Improving a Minibinder Against a Peptidase C39-like Protein

The target is a peptidase C39-like domain-containing protein from Bacillaceae: MISVNGKSQYDKDIKQKYRSSACGPVTVSVILNYWFSDAYFLSINELYKKLFTTPIGTFRFSMVRRLRKILGTNWSIKSSNRIDEVINELQSGHPVAAKFDKYFTFRFLSPSLYSYHWVVLIGYEIIKGEIYLYFHDNGGPARISKIRRVLYSEHSSVLRFVLITPLQSKKTPHYELHPNC

The starting minibinder has 73 residues: MSDYRLRIIEEDDEITLEFEDGSRRTYDLRNAAIQEAFERLLRKIREEDMTPDEIAEEAKRELGVENAVKIES

This is the structural model for those sequences.
């Protein structure tokens, strides 16, 4: 499993008005902290704004498009619905942004806080031909981030992914982008 | 009758706007003008504190029916 520093979206450094919808920005922050070790480029409050996060969450389209602008051409930012691509990234030591829910719903009454959820994928197992995904959740109002597990086949219809990886240029053209390779 | 003003369905290369009457408009996200219109919509939703009715109307303005690649009623 990939070692990341999980973050609660309810921590005091996050603006109160953002907390209930900040799981996308927190997911991005955790992944970027993994790649940059001890340095955040942007706060979660800044990521919330720059990712165009809405009060009901961050669209995957927006995460991909905005991260390409923030990180530039030295990064591969790619949406994926394919579990084989996700496993390849995890095998390479690359955390993956994952969303449970493929759509956003603007309701007549206040939006349900349960309509979507971004998490950080950090590992997988294959047990008797079934894929299990391990991820850090983004905490709760009085709870730190925890590692959780899901069976992929039970969630495959609603799981969507963003692959966020530093792109090695022609200057470093070998296949050792994996931290453990 | 649905219980929502608008649903936005994300697929790899398409978005579908589904309105409360069940009508749908599907747009090609490979089209740069569609990408820019959708990005403008999301920025407005974030910045302007819009109601669900206002969001549905703004979606119709930014993603006009003439630009849809598929229309269902």
């Amino acid at each position: 499993m990939i070692s990341v520093n999980g973050k609660s979206q309810y921590d005091k450094d996050i603006k109160q008005k953002y907390r209930s919808s900040a799981c996308g920005p927190v997911t991005v922050s955790v992944i970027l902290n993994y790649w940059f070790s001890d340095a955040y480029f942007l706060s979660i409050n800044e990521l919330y704004k720059k990712l165009f996060t809405t009060p009901i969450g961050t669209f995957r389209f927006s995460m991909v498009r905005r991260l390409r602008k923030i990180l530039g051409t030295n990064w591969s930012i790619k949406s994926s619905n394919r579990i084989d691509e996700v496993i390849n990234e995890l095998q390479s030591g690359h955390p993956v942004a994952a969303k449970f829910d493929k759509y956003f719903t603007f309701r007549f009454l206040s939006p349900s806080l349960y309509s979507y959820h971004w998490v950080v994928l950090i590992g997988y197992e294959i047990i008797k031909g079934e894929i299990y995904l391990y991820f850090h959740d983004n905490g709760g109002p009085a709870r730190i981030s925890k590692i959780r597990r899901v069976l992929y086949s039970e969630h495959s219809s609603v799981l969507r992914f963003v692959l966020i990886t530093p792109l090695q240029s022609k200057k470093t053209p070998h296949y050792e982008l994996h931290p453990n390779c | 009758m649905s219980d929502y003003r608008l649903r936005i369905i994300e697929e790899d290369d398409e978005i579908t706007l589904e309105f409360e009457d069940g009508s749908r408009r599907t747009y090609d996200l490979r089209n740069a003008a569609i990408q820019e219109a959708f990005e403008r919509l999301l920025r407005k939703i974030r910045e302007e504190d819009m109601t669900p009715d206002e969001i549905a109307e703004e979606a119709k303005r930014e993603l006009g029916v003439e630009n849809a690649v598929k229309i269902e009623s």

The binder's first strand pairs with the target backbone between K102 and F106. Its first helix lies across target F52, F59 and F61, an aromatic patch bordered by lysines and arginines. All structures and binding effects here are computed, not measured.

Problem: What does Y4F+E36D+L42F do, with one mutation in the binder's opening loop and two in its first helix?

Solution: It outperforms the start in silico and becomes the running best. L42 touches only target F59, whereas F42 also reaches F52, T54 and F61. D36 forms a salt bridge with target R65, which E36 only grazes, and F4 retains the tyrosine's contacts. Fuller aromatic packing and charge pairing may both contribute.

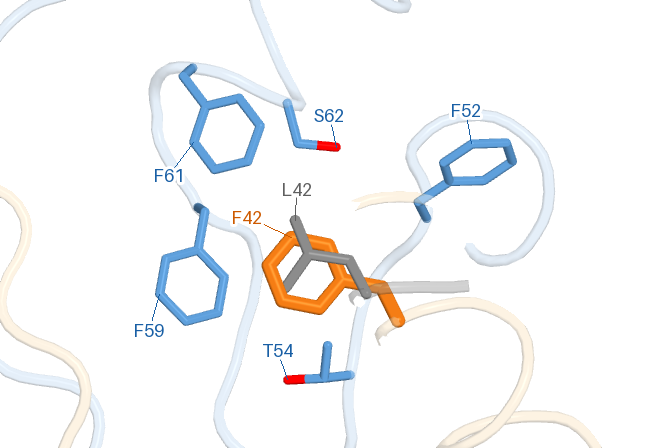
L42F, old side chain gray and new orange, with target F52, T54, F59 and F61 in blue. Here and below, any dashes link polar atoms that lie close in one sampled model; the text follows the consensus of the predictions, so the two can differ.

Problem: How does F42Y fare in the first helix?

Solution: The mutant underperforms the running best badly in silico, and no reliable binding pose emerges. The added hydroxyl may be hard to accommodate among target F52, F59 and F61.

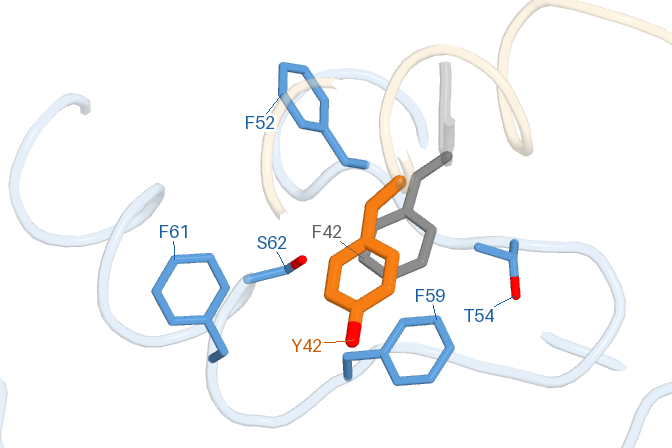
F42Y beside target F52, T54, F59 and F61.

Problem: What follows from D36K, a charge reversal on the same helix?

Solution: In silico, it underperforms by a wide margin. Lysine replaces the acid paired with target R65 and probably repels that arginine, which could explain why the binder's placement becomes uncertain.

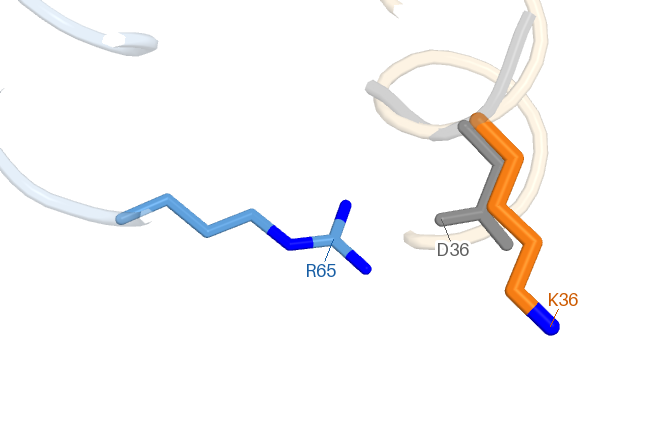
D36K beside target R65.

Problem: What about R7D+E10Q+D36L, spanning the first strand and first helix?

Solution: It greatly underperforms in silico, with no dependable pose. In the running best, R7 hydrogen-bonds to target T105, E10 to the backbone of target R60 and F61, and D36 pairs with target R65. Disturbing any of these could be responsible.

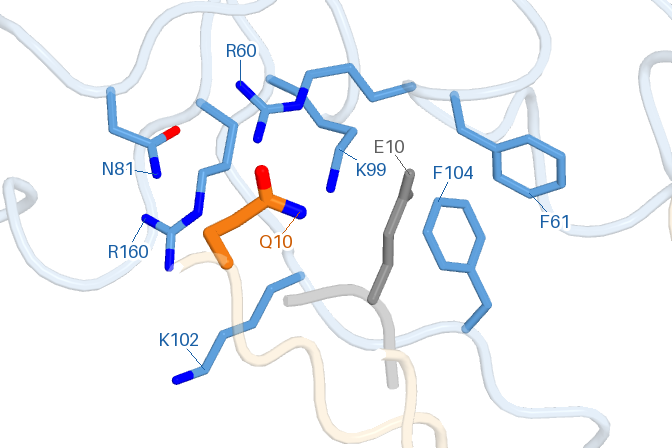
E10Q, overlaid on the earlier pose, near target R60, F61, K99 and K102.

Problem: Does shortening a first-strand side chain with I9A matter?

Solution: The mutant roughly ties the running best in silico and is not kept. I9 rests against target Y103, while alanine only brushes K102 and Y103, so this packing seems dispensable.

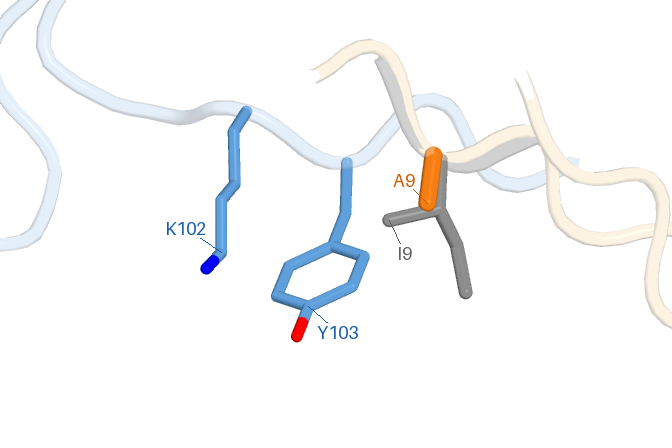
I9A beside target K102 and Y103.

Problem: How does D12P+Q35R+F42R do, altering the loop after the first strand along with the first helix?

Solution: It underperforms heavily in silico and cannot be placed with confidence. Proline removes the acid that binds target R60 and N81, and the arginines replace side chains that lie against target F61. Extra positive charge probably suits this basic site poorly.

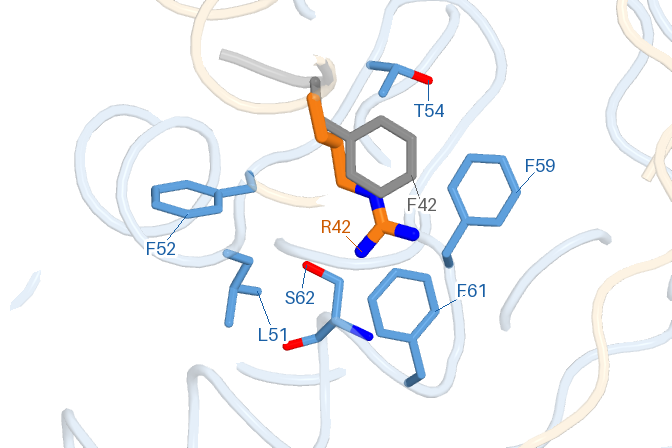
F42R, overlaid on the earlier pose, among target F52, T54, F59 and F61.

Problem: What happens when D36E restores the starting residue?

Solution: The reversion strongly underperforms in silico. Glutamate still pairs with target R65, so charge alone cannot explain the preference for aspartate. Binder F42 loses target F52, hinting that the longer side chain changes how the helix sits.

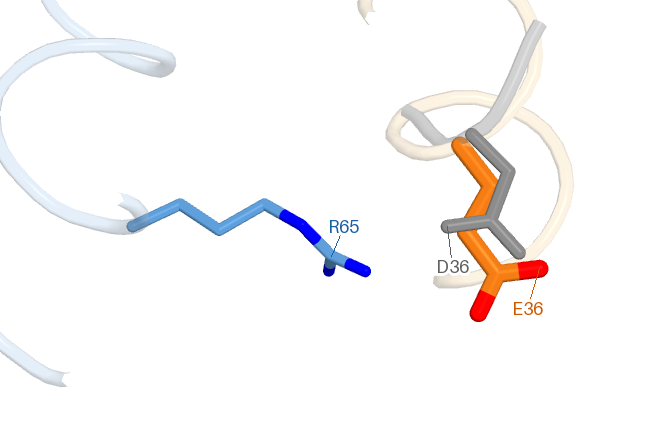
D36E beside target R65.

Problem: What is the effect of E10A in the first strand?

Solution: In silico it underperforms severely, leaving no convincing pose. E10 lies against target F59 and R60 and hydrogen-bonds to the backbone of R60 and F61. Alanine cannot supply those side-chain bonds, which likely anchor the strand.

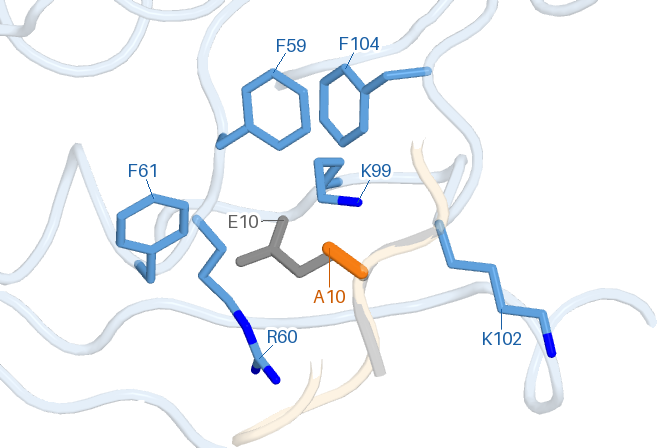
E10A, overlaid on the earlier pose, near target F59, R60 and F61.

Problem: How does the loop mutation L29V compare?

Solution: It underperforms the running best by a lot in silico. Both side chains touch target F61, so that contact offers little explanation. Elsewhere, binder E11, D12 and F42 lose target R160, R60 and F52 respectively, suggesting a wider adjustment that new contacts fail to offset.

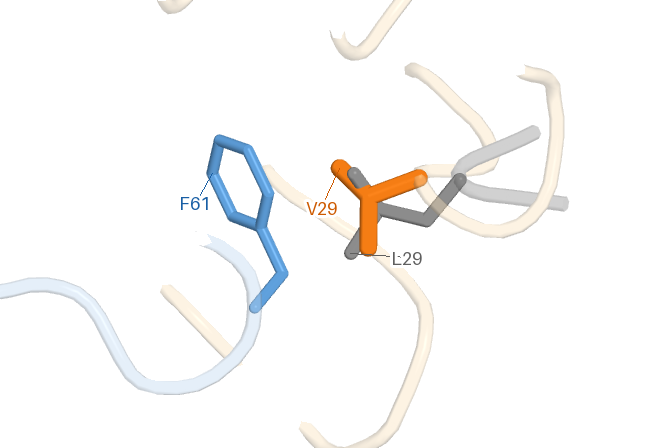
L29V beside target F61.

Problem: What follows from R46E, a charge reversal late in the first helix?

Solution: This mutant outperforms in silico and becomes the running best. R46 lies against target Y48 and K49; E46 keeps Y48 and hydrogen-bonds to target Y18. Binder D49 also gains a salt bridge with target K17. An acid plausibly suits the nearby lysines better than arginine does.

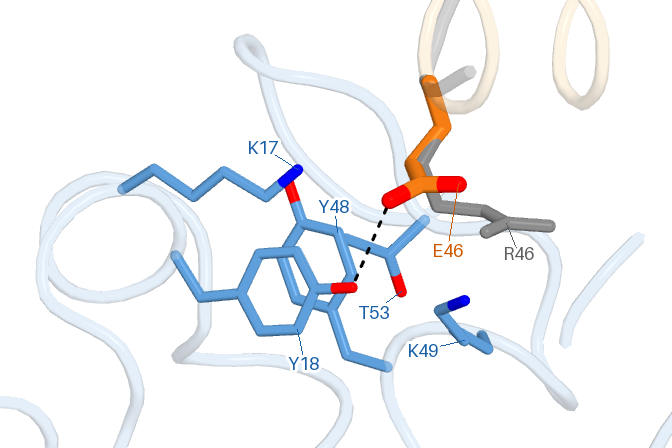
R46E among target K17, Y18, Y48 and K49.

Problem: What does F4D+R7E+D36S do across the opening loop, first strand and first helix?

Solution: It underperforms the new running best sharply in silico, with its pose unresolved. The mutations replace F4 and R7, which cover target Y103, T105 and R107, and remove the acid facing target R65. Added negative charge apparently cannot make up for those interactions.

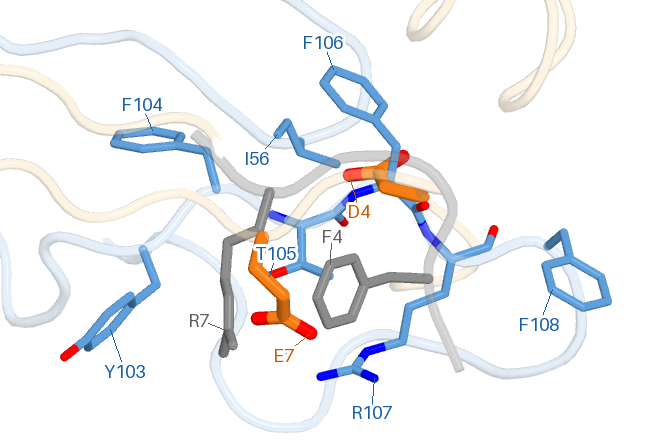
F4D+R7E, overlaid on the earlier pose, near target Y103, T105 and R107.

Problem: What about I8W+D12I+P52M, in the first strand, the following loop and the second helix?

Solution: The mutant underperforms by far in silico, and the binder shifts. W8 reaches target I56 and Y116 but lacks I8's backbone bond to F104. I12 gives up salt bridges to target R60 and R160, and M52 trades target F106 and R107 for I56. The added bulk may pry the paired strands apart.

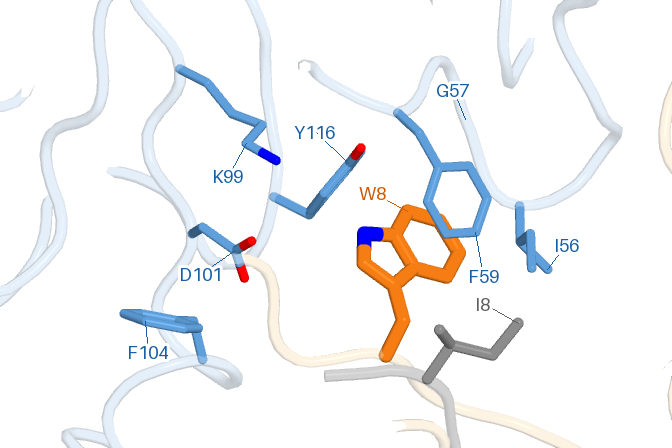
I8W among target I56, F59, F104 and Y116.

Problem: How does R7H+E11V+F42Q fare, changing strand, loop and helix together?

Solution: It underperforms in silico. H7 loses R7's hold on target Y103 and T105, and V11 forfeits salt bridges to target K102 and R160. Q42 hydrogen-bonds to target S62 but leaves F59 and F61, probably a poor exchange, though the three effects cannot be separated.

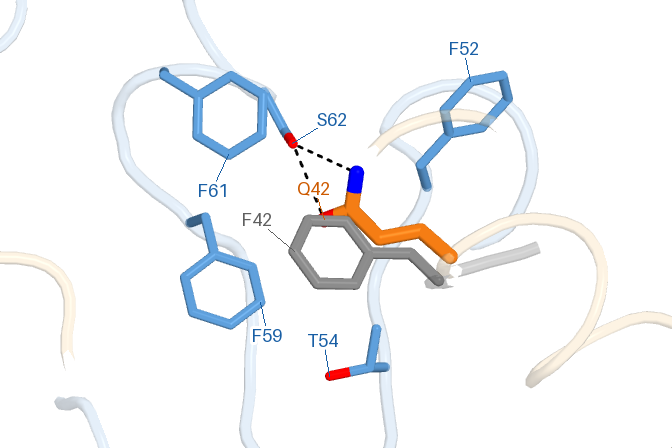
F42Q among target F52, F59, F61 and S62.

Problem: What comes of Q35D+R43L+I55M in the two helices?

Solution: In silico, it underperforms substantially. D35 gains a salt bridge with target R65 but loses F61, while L43 still touches target F52. M55 moves from target F106 to T54, I56 and F59. Binder R5 loses its backbone bond to target F106 and L6 its packing there, so a loosened strand may be the cause.

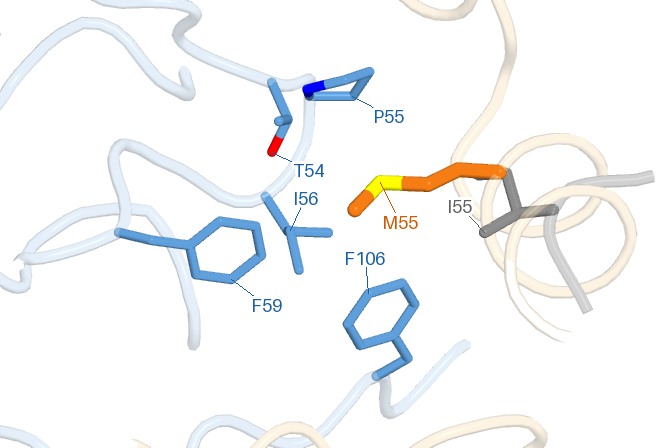
I55M near target T54, I56, F59 and F106.

Problem: How does I8M+F38I+D49V compare, altering the first strand, first helix and the loop beyond it?

Solution: It greatly underperforms in silico. M8 and I38 keep their predecessors' partners, but V49 cannot pair with target K17, and binder E10 and E11 lose their bonds to target K102. These polar losses may outweigh M8's added contact with target F106.

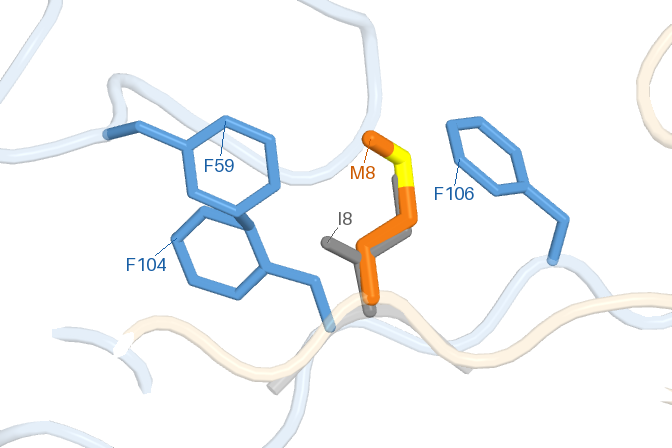
I8M beside target F59, F104 and F106.

Problem: What does R7Y do in the first strand?

Solution: The mutant underperforms in silico. Tyrosine covers target Y103 and T105 as arginine does, yet binder R5 and I8 lose their backbone bonds to target F106 and F104, and binder D3 parts from target R107. The ring may disturb strand pairing.

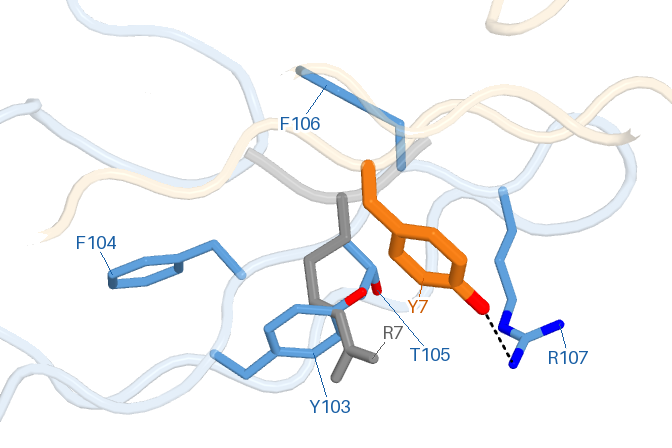
R7Y beside target Y103, T105 and R107.

Problem: What results from F4Y+F42Y+E46M in the opening loop and first helix?

Solution: In silico, it underperforms the running best. Y4 loses target T105, Y42 loses target F52 and T54, and M46 exchanges target Y18 and Y48 for K49, F52 and T53. Tyrosine again seems a poorer fit at 42, although the contacts do not explain why a pose survives here and not with F42Y alone.

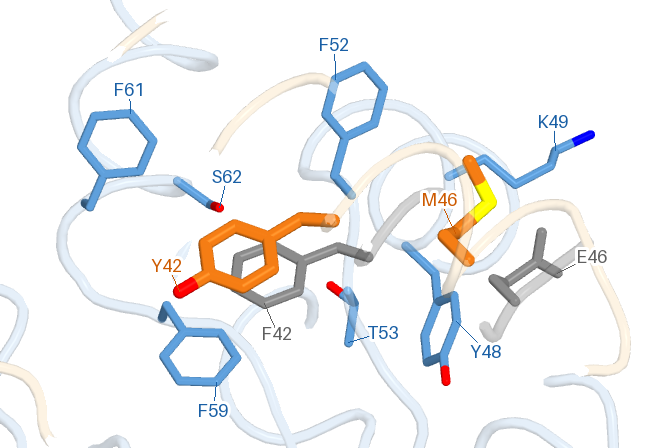
F42Y+E46M near target K49, F52, T53, F59 and F61.

The best design carries Y4F+E36D+L42F+R46E and far outperforms the start in silico, with a confidently predicted interface: MSDFRLRIIEEDDEITLEFEDGSRRTYDLRNAAIQDAFERLFRKIEEEDMTPDEIAEEAKRELGVENAVKIES

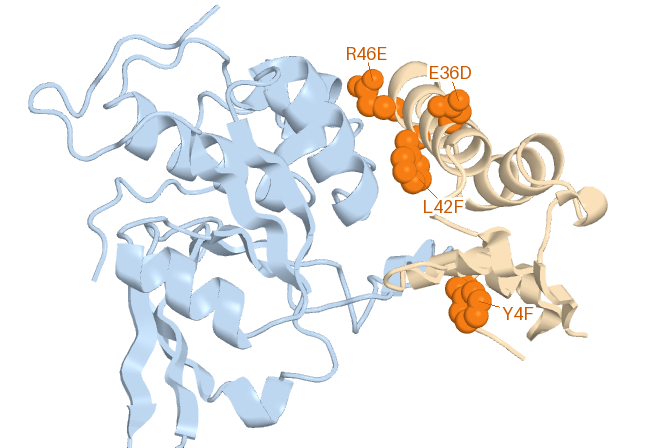
The final complex, target pale blue and binder pale orange, with side chains changed from the start as orange spheres.

For this target, the predictions favor a binder strand paired with target K102 to F106, with arginine at binder position 7 and glutamate at 10, while position 9 tolerates alanine. They favor phenylalanine at 42 against the aromatic patch, leucine at 29, and specifically aspartate at 36 facing target R65. Acids at binder positions 11, 12, 46 and 49 appear to suit the basic rim.

The predictions disfavor polar or charged replacements at 42, even tyrosine, positive charge at 36 or 46, and changes that loosen the strand pairing or give up the packing around target F106.